How do you grip a surface that is part greasy groove and part exposed backbone? The target, late endosomal/lysosomal adaptor and MAPK and MTOR activator 4 from Chironomini, offers a nonpolar helix face beside a β-strand edge, so a binder has to match side-chain shape and hydrogen-bond geometry together. All structures and binding changes here are a computational model's predictions, not observations.

Target sequence: MNIFNAISSNLLGHLVVTSDGAVLASSGDLENDEKTSDILYKLINIASSLDPSVFQKNSLQRLTIAYDDFCYVVCFSNRKFYIAKKKILK

Starting 94-residue minibinder: DEEEDEEEDFDEYIEKQLKNKKKGDARSFFTFLFKNKKKKKFTIVNIEYDPKTGEISAPKVYEDNDDDEKPVKLSKKDEKKLDKLFKLMEIIEN

The binder's first strand pairs with the target's edge around Gln61 to Ala66. Its first helix lies over target Arg62 and Thr64, and its second covers target Ile39, Leu43, Ile46 and Leu50. Each mutant is compared with the baseline, meaning the best design so far.

There is reason to expect that L85M strengthens binding, and it becomes the baseline. In the binder's second helix, Met85 meets the same target residues as leucine did: Leu43, Ile46 and Ala47. A flexible, unbranched chain may simply fit that patch better.

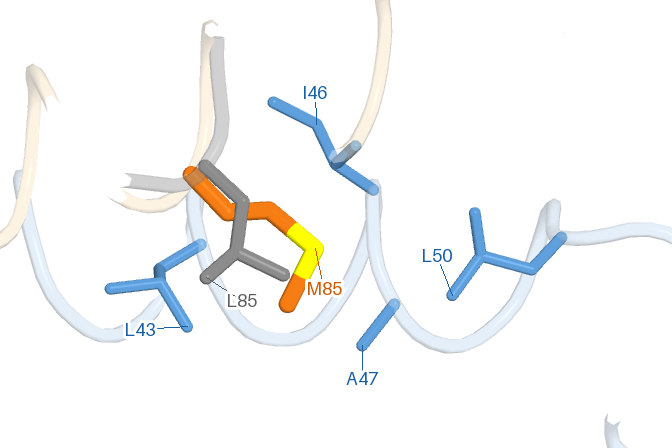
L85M near target Leu43, Ile46, Ala47 and Leu50, with the old side chain gray, the new one orange and target residues blue. Each close-up shows one of several predicted models, with close polar atoms joined by dashes; the text goes by what most predictions agree on, which may be fewer bonds.

For E2Y+T31S+F34L+D78E, predicted affinity worsens sharply. The model cannot place this mutant reliably, so there are no new contacts to read. Binder Phe34 had rested against target Phe55 and Leu60, making the loss of its ring a suspect, though Thr31 and Asp78 were also at the interface.

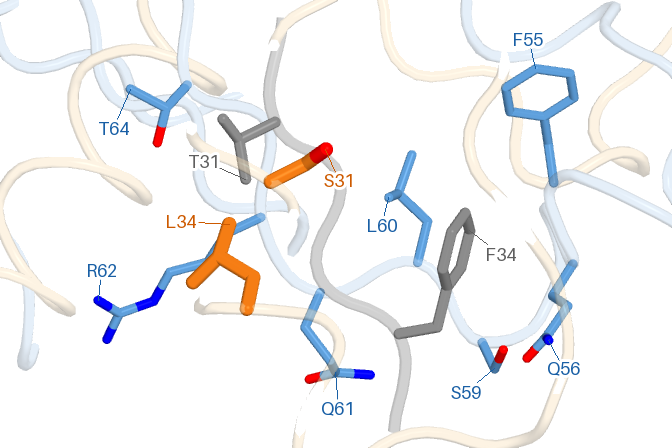
F34L and T31S, laid onto the earlier pose, near target Phe55, Leu60 and Thr64.

Given T31Q+N36F, the mutant is expected to fall short of the baseline. On the binder's first strand, Gln31 keeps the backbone bond to target Thr64, and Phe36 reaches target Gln56 and Ser59, while binder Leu33 loses target Gln61. An aromatic ring may gain little from such polar neighbors.

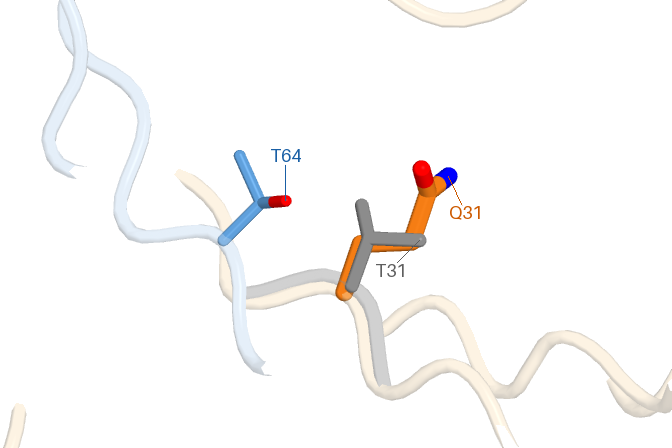
T31Q beside target Thr64.

Were the binder to take on E15V+K81R+K84E+I91E, predicted binding would hardly change. Binder position 15 stays out of contact. Along the second helix, Arg81 drops lysine's hydrogen bonds to target Ser49, Glu84 settles against target Ile46, and Glu91 largely releases target Ile39. These positions may be tolerant, or the effects may cancel.

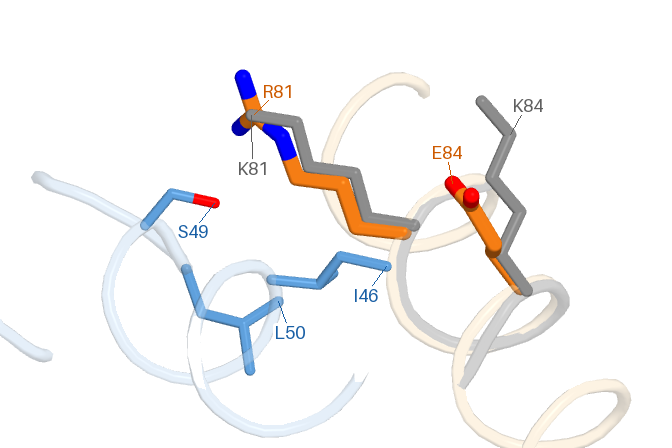
K81R and K84E near target Ile46, Ser49 and Leu50.

K21R+I47N+D78G+I91V is expected to weaken binding. Binder Arg21 gains a salt bridge to target Asp68, and Val91 still touches target Ile39. However, Asn47 in the second strand loses target Phe55, and Gly78 only brushes target Leu50 and Asp51. The lost packing plausibly outweighs the new charge pair.

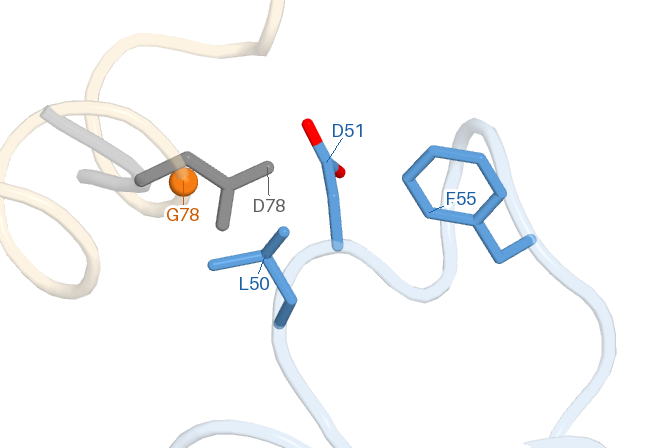
D78G near target Leu50, Asp51 and Phe55.

With N36F+K37S, modelled affinity drops. Binder Phe36 now leans on target Asn58, and position 37 stays unengaged, but neighboring Lys35 loses its backbone bond to target Ser59. That suggests the end of the strand pairing is being disturbed.

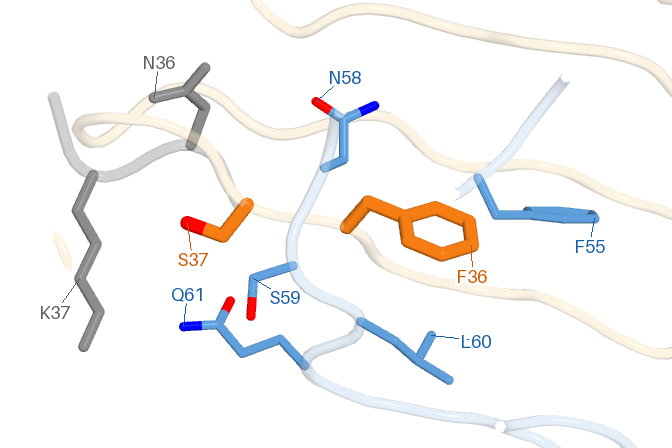
N36F and K37S near target Asn58 and Ser59, with the old binder laid onto the new pose.

The K35E mutant should roughly equal the baseline in the model. Binder Glu35 keeps the backbone bond to target Ser59 and adds a hydrogen bond to target Gln61. Since reversing the charge matters so little, the main chain probably does most of the work here.

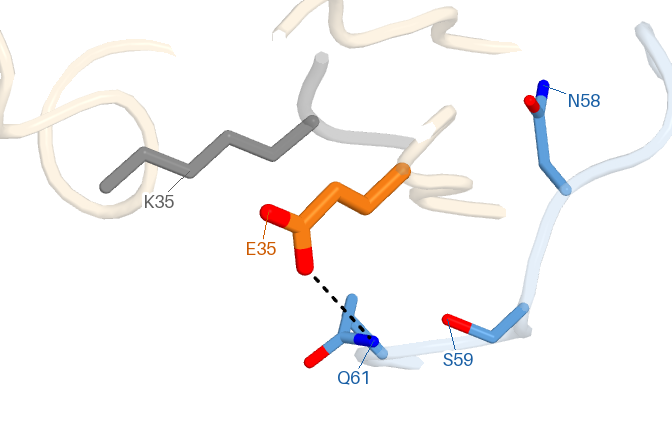
K35E near target Asn58, Ser59 and Gln61.

Adopting F32M+L33F+F34L+K35L would bring a predicted loss of binding. The backbone bonds at binder positions 33 and 35 survive, and Leu34 still reaches target Phe55 and Leu60. Met32, though, gives up phenylalanine's contacts with target Phe55 and Leu63. Removing both groove-facing rings likely leaves the space less well filled.

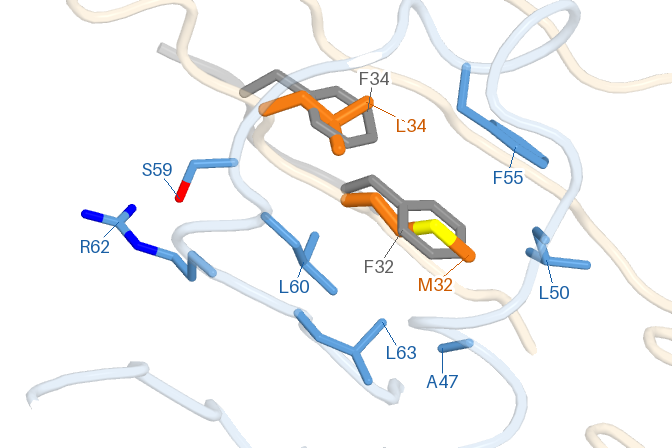
F32M and F34L near target Leu50, Phe55, Leu60 and Leu63.

D1L is expected to make binding neither stronger nor weaker. The binder's N-terminal residue has no lasting target contact as either aspartate or leucine.

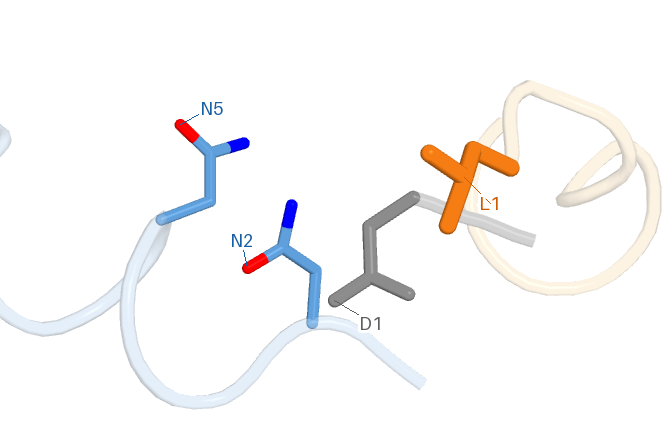
D1L with target Asn2 and Asn5.

With F10Y+K35L+V45Y+I91K, predicted affinity improves, and the whole set joins the baseline. In the binder's first helix, Phe10 had no stable contact, whereas Tyr10 lies against target Arg62 and hydrogen-bonds to target Thr64. Binder Leu35 preserves lysine's contacts, Tyr45 only grazes target Val54, and Lys91 loosens the hold on target Ile39. The Tyr10 hydroxyl is a tempting explanation, but it is not tested alone.

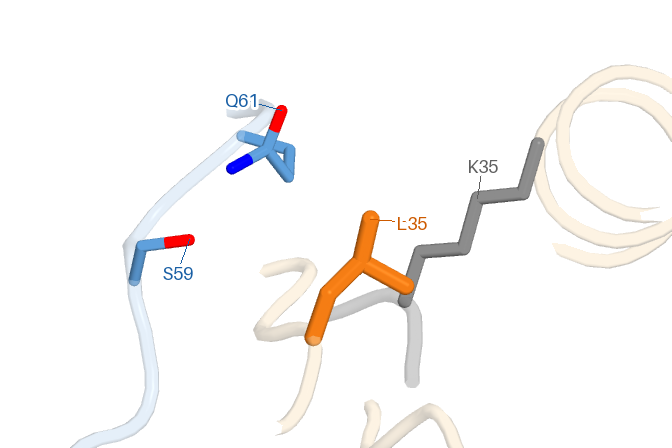
K35L beside target Ser59 and Gln61.

Given N36F alone, the mutant is expected to bind less well than this baseline. Asparagine only skimmed target Asn58, and the ring does little more around target Asn58, Ser59 and Gln61. Meanwhile binder Phe29 loses its backbone bond to target Ala66, so in this pose the ring seems to cost pairing without finding a pocket.

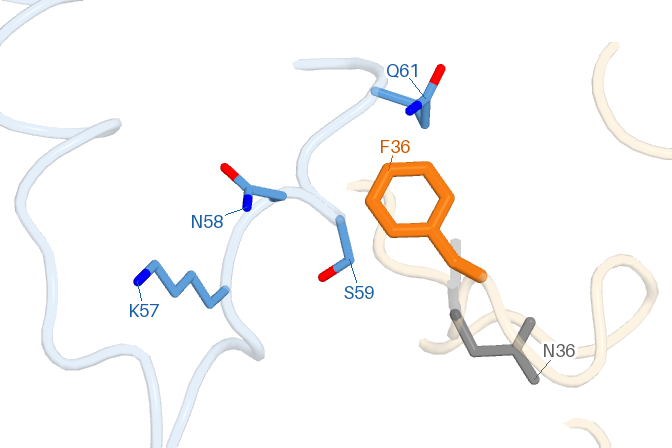
N36F near target Asn58, Ser59 and Gln61, with the old binder laid onto the new pose.

Were the binder to carry F29Y+N94Y, computed binding would weaken. Tyr29, just before the first strand, holds target Ala66 as phenylalanine did. Terminal Tyr94 loses a faint contact with target Lys35, and binder Phe32 loses target Ala47. These small changes offer no clear explanation.

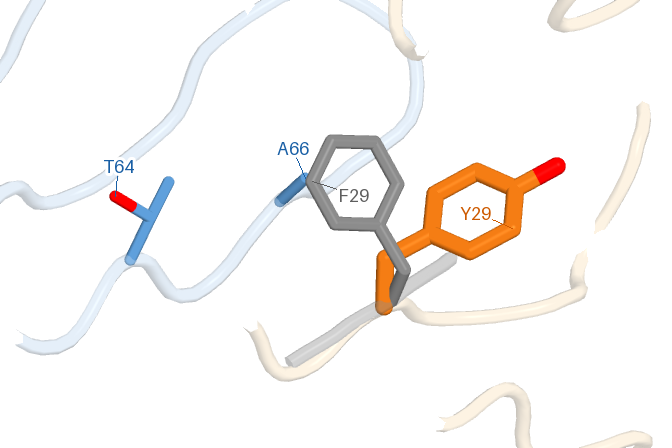
F29Y near target Thr64 and Ala66.

L33F is expected to leave binding about where it is. Like leucine, binder Phe33 pairs with and lies against target Gln61 and Arg62, so either large nonpolar side chain seems to serve.

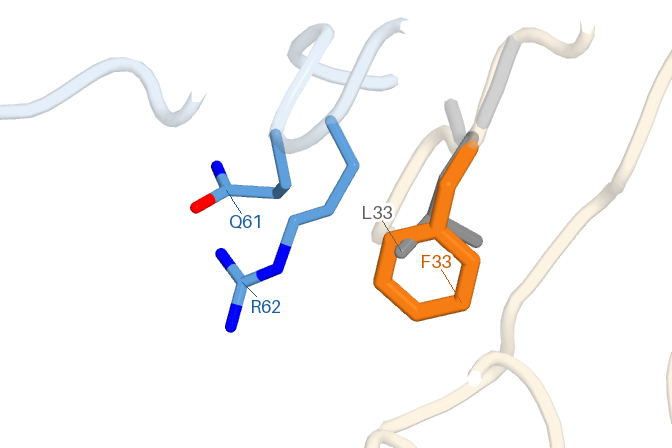
L33F beside target Gln61 and Arg62.

For T31Q+N36F on the current baseline, predicted affinity falls steeply. The pose shifts, and neither new residue keeps a stable contact. Target Thr64 loses its bonds to binder positions 10 and 31 and its packing with Ile14, suggesting that the strand and first helix come loose together.

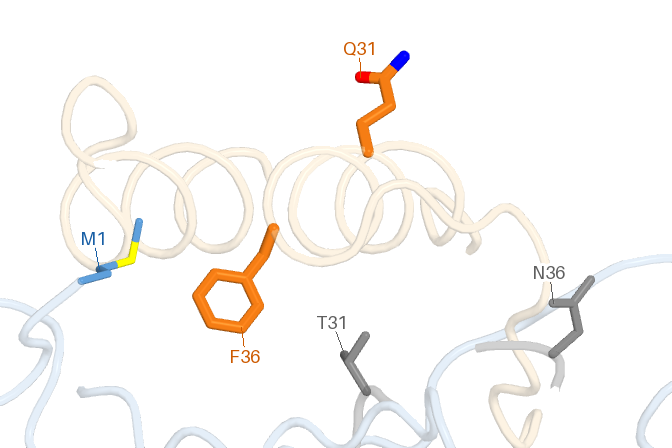
N36F and T31Q with target Met1, the old binder laid onto the new pose.

The R27M+F29A+L33V+L82E mutant is expected to fall far short of the baseline. It docks differently: binder Ala29 leaves target Ala66, and Val33 pairs with target Arg62 and Thr64. Met27 and Glu82 lose light contacts with target Tyr67 and Leu50, respectively. Shrinking two side chains along the paired edge, while putting a charge near the groove, may undermine the original fit.

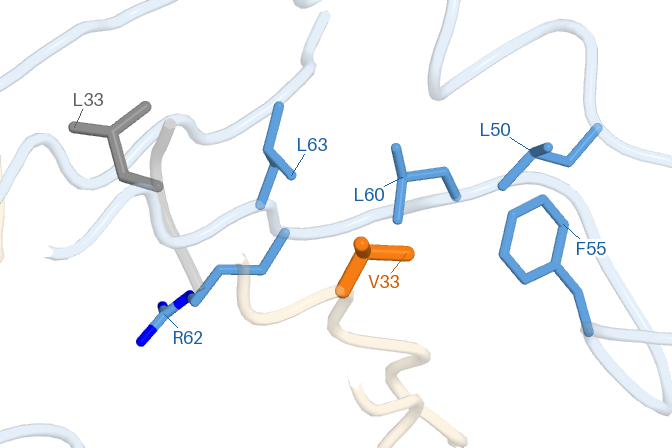
L33V near target Leu60, Arg62 and Leu63, with the old binder laid onto the new pose.

Taking on M85I would mean a predicted loss of binding. Binder Ile85 still touches target Leu43, Ile46 and Ala47, so the contacts alone do not explain it. Methionine now outperforms both leucine and isoleucine, which fits a preference for an unbranched chain; isoleucine's β-branch is also less comfortable in a helix.

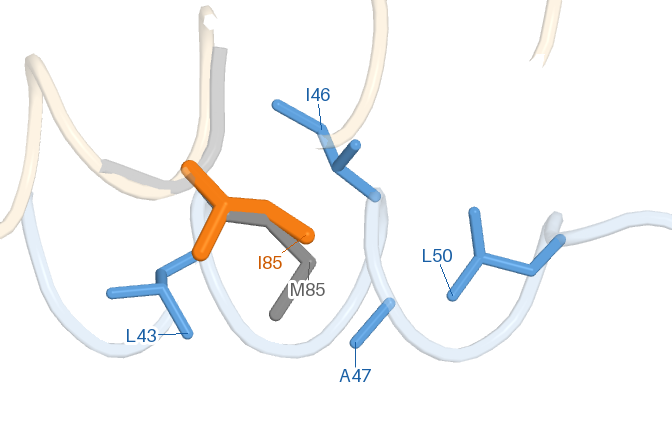
M85I near target Leu43, Ile46, Ala47 and Leu50.

There is reason to expect weaker binding from D25V+L33A. Binder Ala33 keeps its backbone bonds but no longer covers target Gln61, while Val25 loses a loop's glancing contacts with target Asp68 and Lys90. Position 33 may need bulk, although either substitution could be responsible.

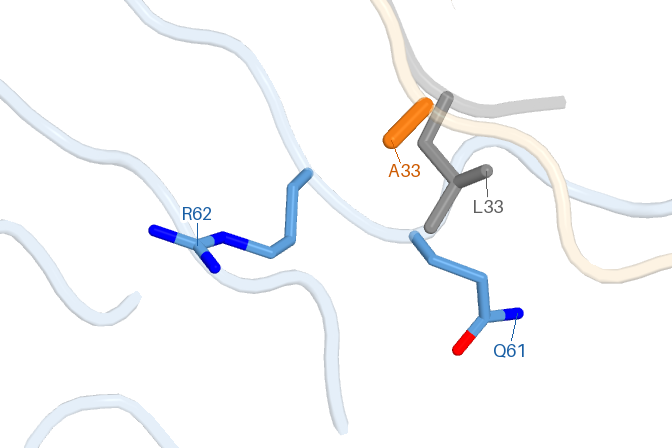
L33A beside target Gln61 and Arg62.

With N36F+E93L, predicted affinity improves, and both enter the baseline. The pose shifts and the strand slides by two residues: binder Thr31 now pairs with target Ala66 instead of Thr64, and Tyr10 loses its bonds to that threonine. Binder Phe36 reaches nonpolar target Phe55 and Leu60, while Leu93, ending the second helix, adds target Phe70 to glutamate's contact with Tyr67. Since N36F alone is unfavorable, Leu93 may support a register that gives the ring a pocket, though E93L is not tested separately.

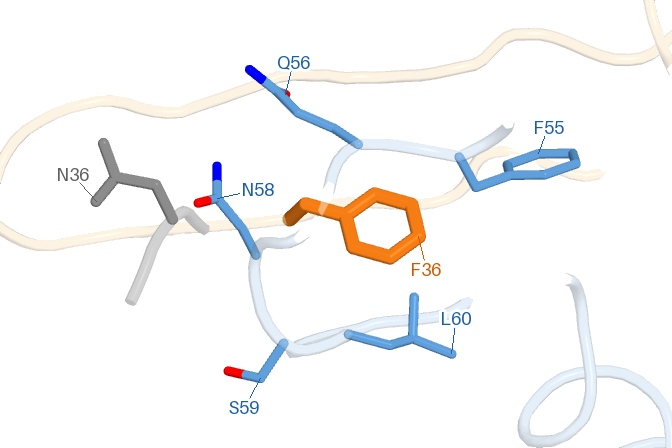
N36F near target Phe55, Asn58, Ser59 and Leu60, with the old binder laid onto the new pose.

Given L18S+T31A, the mutant is expected to bind far worse than the baseline. The pose moves, binder Ser18 loses leucine's packing on target Ile88, and Ala31 no longer pairs with target Ala66. The salt bridge from binder Asp11 to target Arg62 goes too. Alanine can still make backbone bonds, so the cause may be its poorer strand propensity, the lost leucine, or both.

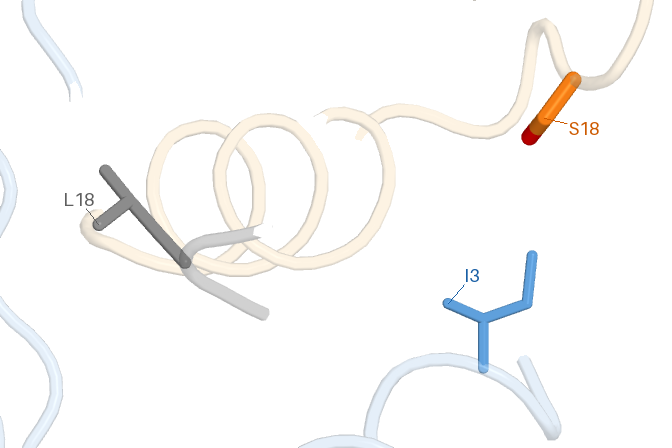
L18S with target Ile3, the old binder laid onto the new pose.

The best design overall carries F10Y+K35L+N36F+V45Y+L85M+I91K+E93L. It is predicted to bind far better than the start, with a confidently modelled interface.

Final sequence: DEEEDEEEDYDEYIEKQLKNKKKGDARSFFTFLFLFKKKKKFTIYNIEYDPKTGEISAPKVYEDNDDDEKPVKLSKKDEKKLDKMFKLMEKILN

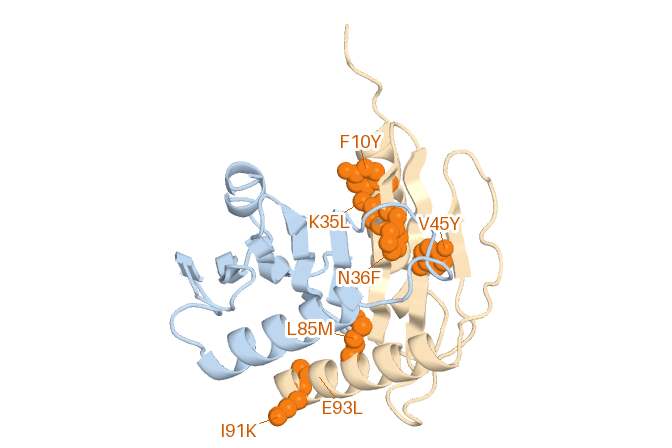
The final complex, with the target pale blue, the binder pale orange and side chains that differ from the start as orange spheres.

For this target, the predictions favor a binder strand paired along target Gln61 to Ala66, with aromatic side chains facing the groove. In the final register, binder Phe32, Phe34 and Phe36 cover target Leu43, Leu50, Phe55, Leu60, Leu63 and Ile65, though Phe36 pays off only alongside Leu93. The second helix should present nonpolar residues: flexible Met85 against target Leu43, Ile46 and Ala47, Leu88 and Ile92 around target Ile39, and Leu93 against target Tyr67 and Phe70. On the first helix, keep binder Leu18 on target Ile88 and Asp11 opposite target Arg62.

The predictions argue against isoleucine at binder position 85 and against adding a ring where it meets only polar residues. Replacing Thr31, or shrinking Leu18, Phe32, Leu33 or Phe34, also looks risky, although that evidence comes from combined substitutions.